# Fitting a helical minibinder to Ubiquitin-like protein 1

Target, Ubiquitin-like protein 1: MLIKVKTLTGKEIELDIDPNDKVSRIKERVEEKEGIPPSQQRLIYAGKQMADDKNAESYHLEGGSVLHLVLALRGGSC

Starting minibinder, 73 residues: DDEGLSPEELFRRYRAEASRRLARRMRTVSPRKRREHRRAFRNFMETLRLLRAGGDREIMRELFREFLRILAQ

Predicted starting complex, target first:
């Protein structure tokens, strides 16, 4: 299925994923395209953070779904 | 701080802070940068609204930090 990962800069990363793919695998695909380590990625779908050990199917992703990428860098104050 | 605040109150605070920071940057950047920063703010608000529904305070904070990093570029 084709999904989009949207960044704060407005970039949309299109990924072709399998329902069996874990969220961790999706983050690896993003790393291949953007160079961002999976440990720094937070993927948001329907307002909820996706867990690395769950499958795309567990979140009911389907073709045309939009995920939001939030970068979780260490440190800093609000 | 954000302790004890409702998701809606946190949303309003991050919106207000992001707006102030954007306005400050708008005074010192080129027209091209202004467009880029406005786009980032729109995307920040879209995502923040989604996170408000989910109630995740930590991710809201991380989202705001990312927005500030973009403004600093």
């Amino acid at each position: 299925m084709l999904i989009k990962v949207k960044t704060l800069t407005g970039k949309e990363i299109e990924l072709d994923i399998d329902p069996n793919d874990k969220v961790s695998r999706i983050k690896e695909r993003v790393e291949e395209k953007e160079g961002i380590p999976p440990s720094q990625q937070r993927l948001i779908y329907a307002g909820k953070q996706m867990a690395d050990d769950k499958n795309a199917e567990s979140y009911h992703l389907e073709g045309g779904s939009v995920l939001h990428l939030v970068l979780a860098l260490r440190g800093g104050s609000c | 701080d954000d302790e004890g605040l409702s998701p809606e109150e946190l949303f309003r605070r991050y919106r207000a802070e992001a707006s102030r920071r954007l306005a400050r940057r708008m005074r010192t950047v080129s027209p091209r940068k202004r467009r880029e920063h406005r786009r980032a703010f729109r995307n920040f608000m879209e995502t923040l609204r989604l996170l408000r529904a989910g109630g995740d305070r930590e991710i809201m904070r991380e989202l705001f930090r990312e927005f500030l990093r973009i403004l600093a570029q």

The site lay on the target's β-sheet and adjoining loops, where hydrophobic L8, I44 and V70 sat beside H68. Target K6, R42, K48 and Q49 formed a polar rim, and L71 to L73 led toward the C-terminal tail. The binder covered this surface with helices 2 and 3.

All structures and outcomes here were computed rather than measured, with each effect resting on how a structure prediction model scored the interface. Each candidate was made from the best design so far, called the current lead, and compared with it.

## Helix 3 and the strand leading to the tail

The first candidate, E62W with E66M, gave a large predicted loss. In the starting design, binder E62 formed a salt bridge with target R42 and rested against A72. Binder E66 lay against target L8 and L71 and hydrogen-bonded to the L71 backbone. Hydrophobic replacements plausibly sacrificed these polar links, but the mutant could not be placed reliably, so its contacts were unknown.

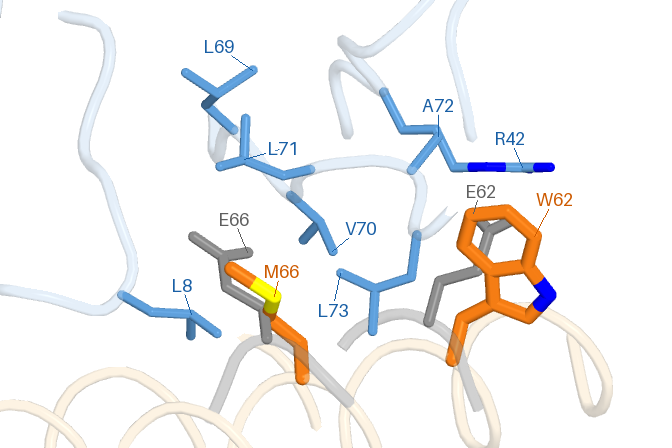
E62W and E66M near target L8, R42 and L71, with old side chains gray, new ones orange and target residues blue. Dashes in these pictures mark polar contacts in a single prediction; the text follows the consensus of the predictions, so the two can differ.

Next came I59V with R69H, and predicted affinity was higher. Binder I59 had touched target R42, I44, Q49 and V70, whereas the smaller valine kept only the hydrophobic partners, I44 and V70. Binder H69 met target L73, as the arginine had. A neater hydrophobic fit was one possible reason, although neither mutation was tested alone. Both were carried forward.

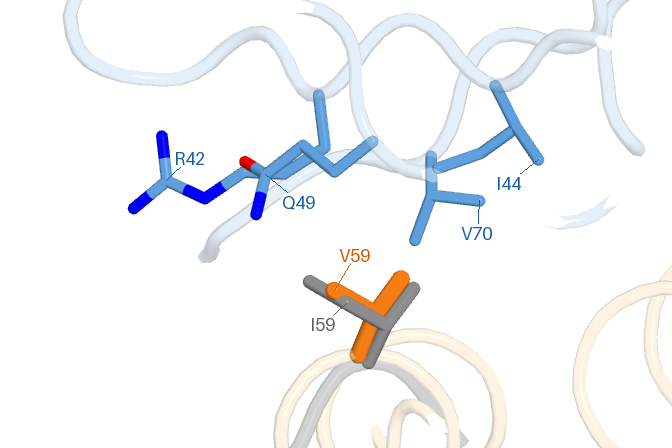
I59V among target R42, I44, Q49 and V70.

N43G with E66F underperformed badly in silico. On helix 2, binder N43 had packed against target L8 and hydrogen-bonded to its backbone, but glycine, a poor helix former, hardly reached it. Binder F66 contacted target L8, V70 and L71 without the glutamate's bond to the L71 backbone. Other contacts shifted, including the loss of binder V59 against target V70. The missing hydrogen bonds may have outweighed the new packing.

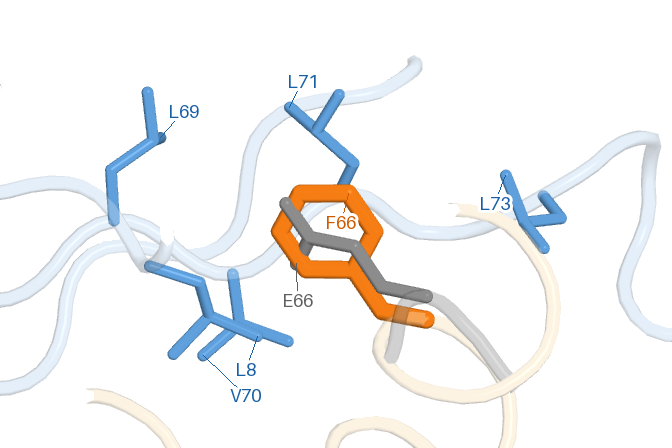
E66F beside target L8, V70 and L71.

## Helix 2, the following loop and the surface around target H68

Combining N43V with D56E produced a predicted gain. Binder V43 gave up the backbone hydrogen bond but leaned on target K6 as well as L8. In the binder's loop, D56 had only grazed target Q49, while the longer E56 lay along K48 and Q49 and bonded to the Q49 backbone. Hydrogen bonds also appeared from binder E46 to target H68 and between the binder's G54 backbone and target K48. This fuller engagement of the rim probably helped, and the candidate became the current lead.

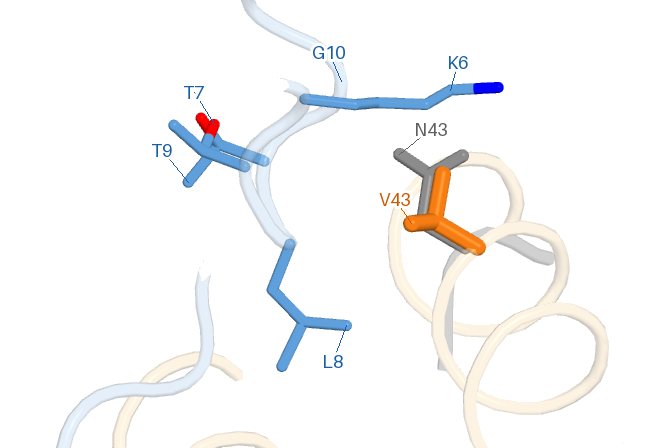
N43V beside target K6, T7 and L8.

T47S with I70V was predicted to be very harmful. Each mutation removed just one carbon, yet binder S47 nearly lost touch with target H68, and binder V70, on helix 3, did the same with target L8. Conservative substitutions can evidently be costly when a side chain needs its full size to reach its partner.

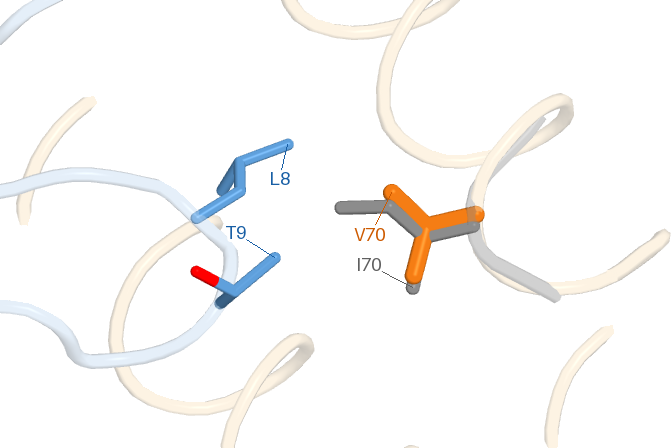
The binder's I70V next to target L8 and T9.

With T47H and E56S, predicted affinity was much lower. Binder T47 had sat against target H68, and binder E56 had held the backbone of target Q49. Histidine might have crowded the first site and serine fallen short of the second, but no dependable complex emerged to test either idea.

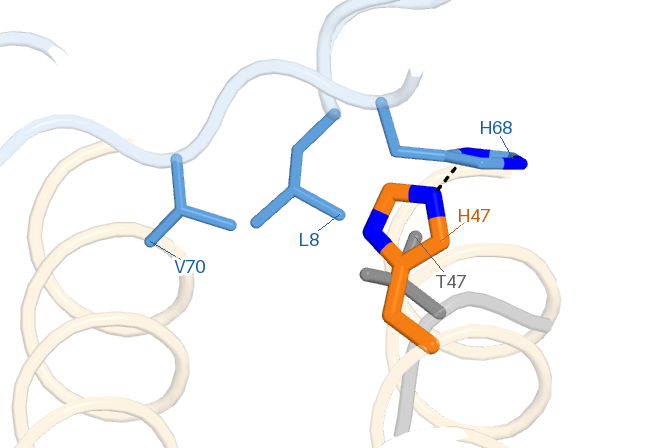
T47H near target L8, H68 and V70.

The pair F44V and T47N also brought a large predicted loss. Binder F44 had only brushed target L8, although its ring could have supported the binder's own fold. Asparagine replaced the β-branched threonine facing target H68 with a more polar amide. The binding arrangement was again uncertain, leaving the cause unresolved.

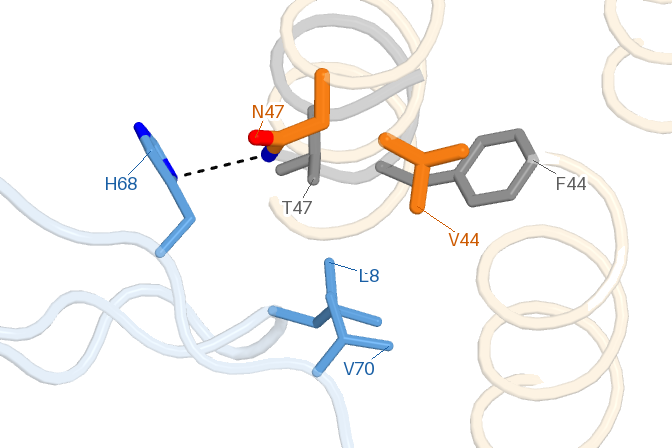
F44V and T47N opposite target L8, H68 and V70.

## The basic rim at target R42 and K48

E62M with E66H was predicted to be harmless, but offered no clear gain and was not kept. Binder M62 lost the salt bridge yet still lay against target R42 and A72. Binder H66 preserved the hydrogen bond to the backbone of target L71 and contacted L8, L71 and L73. In this combination, neither negative charge was essential. Histidine's capacity for hydrogen bonding may have set it apart from the methionine and phenylalanine tried at binder position 66.

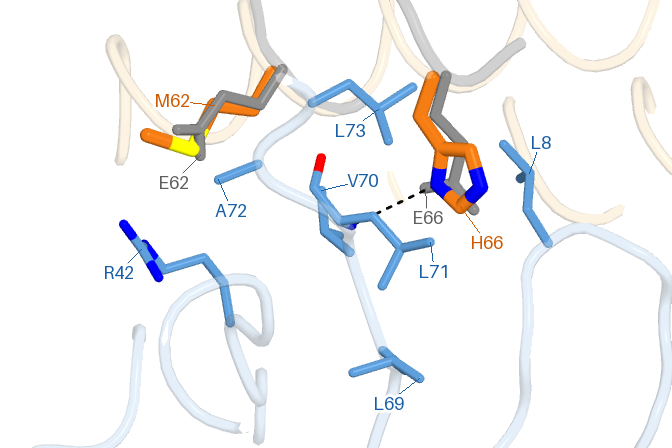
E62M and E66H alongside target L8, R42, L71 and L73.

G54R with I70N fell far behind the current lead in silico. At the end of helix 2, binder R54 touched target G47 and K48, but the backbone hydrogen bond to K48 gave way to a close approach of positive charges. Binder E56 also lost its hold on target K48 and Q49. Meanwhile, the polar binder N70 scarcely met target L8, which isoleucine had covered. Charge repulsion and poorer hydrophobic packing were both plausible causes.

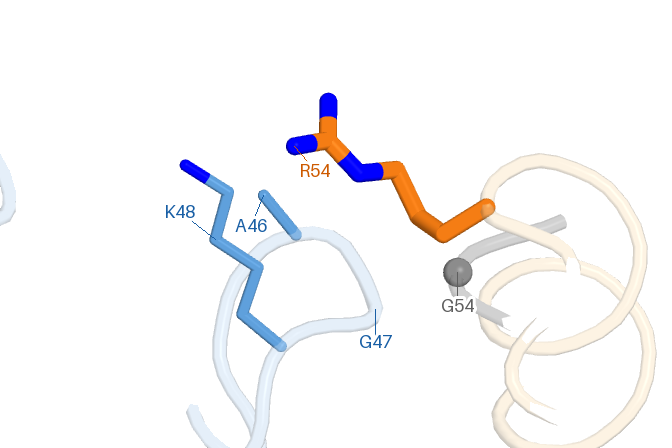
G54R beside target A46, G47 and K48.

A large predicted loss followed L51A with E62R. Binder L51 had covered target I44, a job for which alanine was probably too short. Binder R62 put a positive charge where glutamate had paired with target R42, inviting repulsion. These explanations came from chemistry alone, since the mutant's position on the target was unreliable.

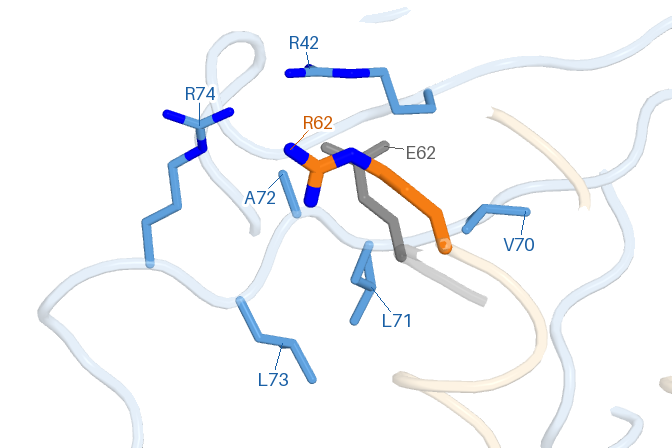
E62R near target R42, A72 and R74.

## The edge formed by target K6, H68 and the L8 loop

R39P with L50M underperformed in silico. Binder M50 maintained the leucine's contact with target H68, and binder P39 lost only a glancing approach to target T9 and G10. The contacts therefore explained little. Proline, which lacks the backbone NH needed for helical hydrogen bonding, may have disturbed helix 2.

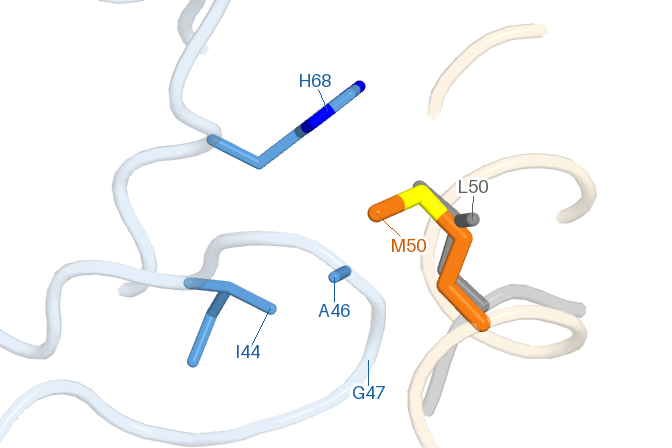
L50M near target I44, G47 and H68.

Predicted affinity dropped sharply with V43Y and E56Y. Binder Y43 spread over target K6, T7, L8 and H68 and bonded to the backbones of K6 and L69, while binder Y56 retained the glutamate's contacts. Elsewhere, however, binder E46 and G54 lost their hydrogen bonds to target H68 and K48, and binder V59 left target I44. The bulky rings may have displaced the binder, buying local contacts at the expense of the overall fit.

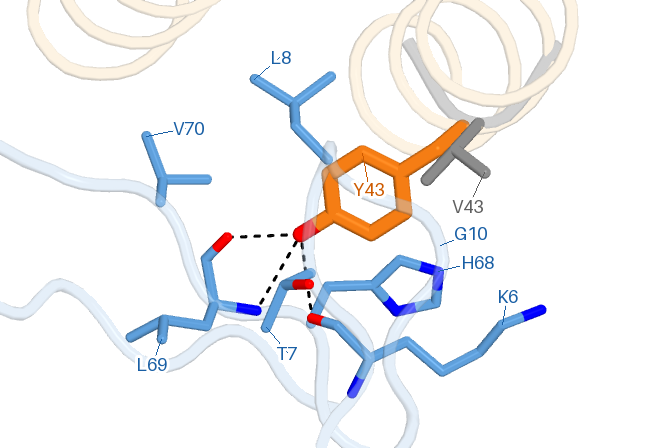
V43Y among target K6, L8, H68 and L69.

V43N with H69R restored two starting residues and left predicted affinity about the same. Binder N43 regained its bond to the backbone of target L8 but no longer touched K6, and binder E46 lost its bond to target H68. Binder R69 still met target L73. Because this candidate differed from the start only by I59V and D56E, those mutations together appeared sufficient for the earlier progress. The current lead kept V43 and H69.

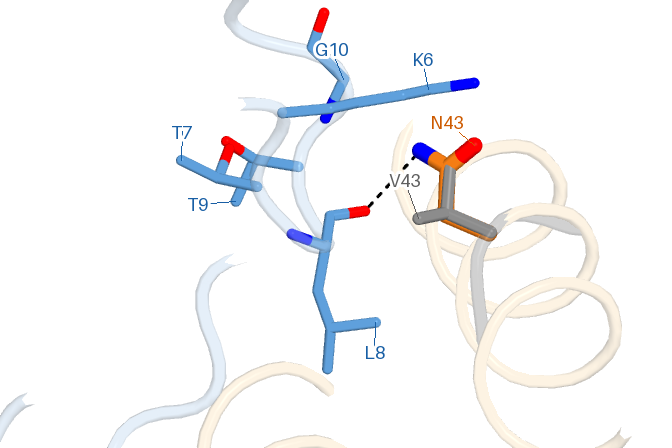
V43N beside target K6, L8 and T9.

## Between the helices, around target L8 and V70

E46D with L63I was predicted to be strongly harmful. Binder E46 had formed a salt bridge with target K6 and a hydrogen bond with H68. Aspartate carried the same charge on a shorter arm and made no lasting contact. Binder I63 kept the leucine's partners, target L8 and V70, although binder H69 slipped off target L73. Lost reach at position 46 was a likely cause, but isoleucine's different shape could have contributed.

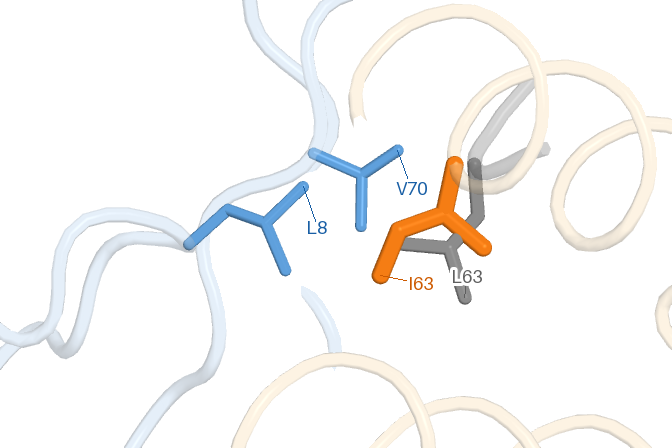
L63I facing target L8 and V70.

T47V with L63A outperformed the current lead in silico and replaced it. Valine exchanged threonine's hydroxyl for a methyl, and binder V47 now touched target L8 as well as H68. Binder A63 withdrew from target L8 while staying against V70. Contact with L8 thus passed from a residue on helix 3 to one on helix 2, perhaps letting the helices settle more snugly. Neither mutation could be credited separately.

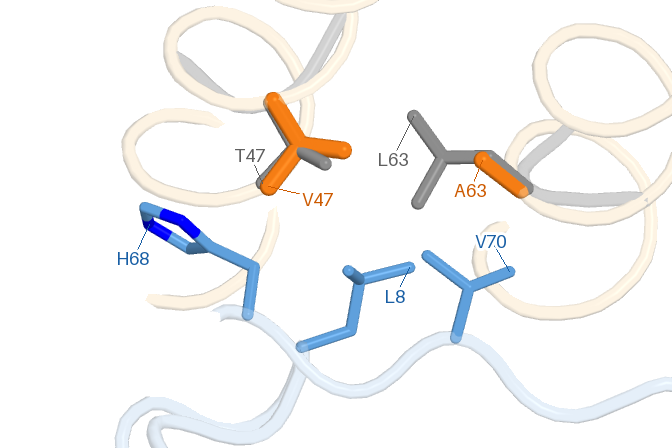
T47V and L63A around target L8, H68 and V70.

E46L with A63M gave a predicted loss. Binder L46 could form neither the salt bridge to target K6 nor the hydrogen bond to H68, and only skimmed the latter. Binder M63 reached target L8 as well as V70, but binder V47 lost target L8 and binder V43 lost target K6. The missing polar anchor, competition for space around L8, or both could have been responsible.

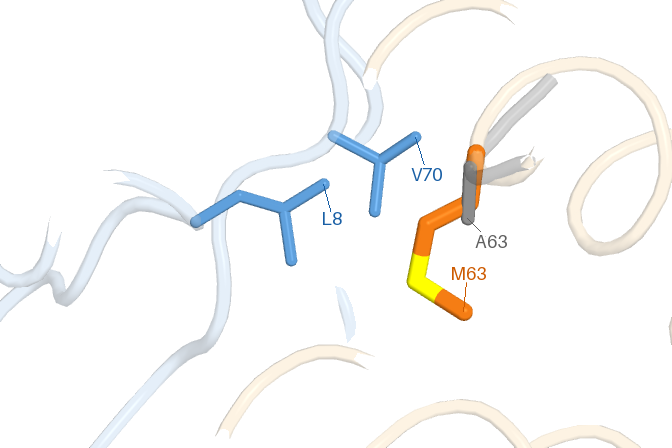
A63M facing target L8 and V70.

## The interface as a whole

The best design was the candidate that introduced T47V and L63A, and it also carried N43V, D56E, I59V and R69H. Its interface was confidently modelled, and its predicted affinity was far higher than that of the starting design.

Final sequence: DDEGLSPEELFRRYRAEASRRLARRMRTVSPRKRREHRRAFRVFMEVLRLLRAGGEREVMREAFREFLHILAQ

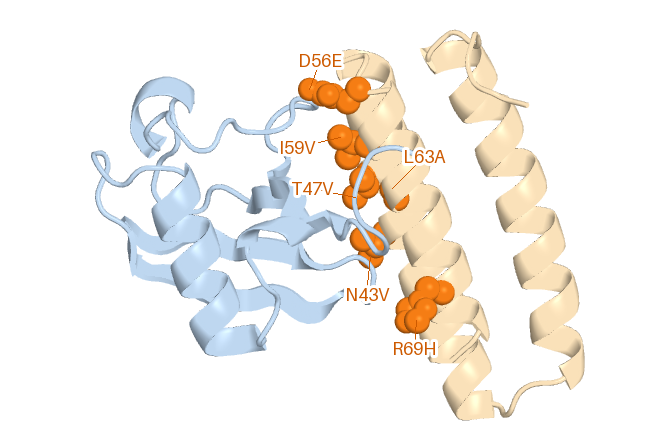
The final complex, with the target pale blue, the binder pale orange and side chains that differ from the start as orange spheres.

The predictions favored compact hydrophobic side chains over the target's L8, I44 and V70 patch: valine at binder positions 47 and 59, with alanine at 63 accompanying V47. They also favored keeping the larger binder L51 against target I44 and binder I70 against target L8. Since mutations came in pairs, preferences at single positions remained inferences.

Around the rim, the predictions favored reach and hydrogen bonding. Binder E46 engaged target K6 and H68, while binder G54 and E56 held target K48 and Q49. Glutamate or histidine at binder position 66 bonded to the backbone of target L71. There was also latitude, in the pairs tested, for valine or asparagine at binder position 43, glutamate or methionine at 62, and histidine or arginine at 69.

The predictions argued against positive charges facing target R42 or K48, bulky aromatics at the rim, and proline within helix 2. Candidates also fared poorly when they shortened binder positions 46, 51 or 70, removed the polar group at 46, or abandoned the small β-branched shape at 47.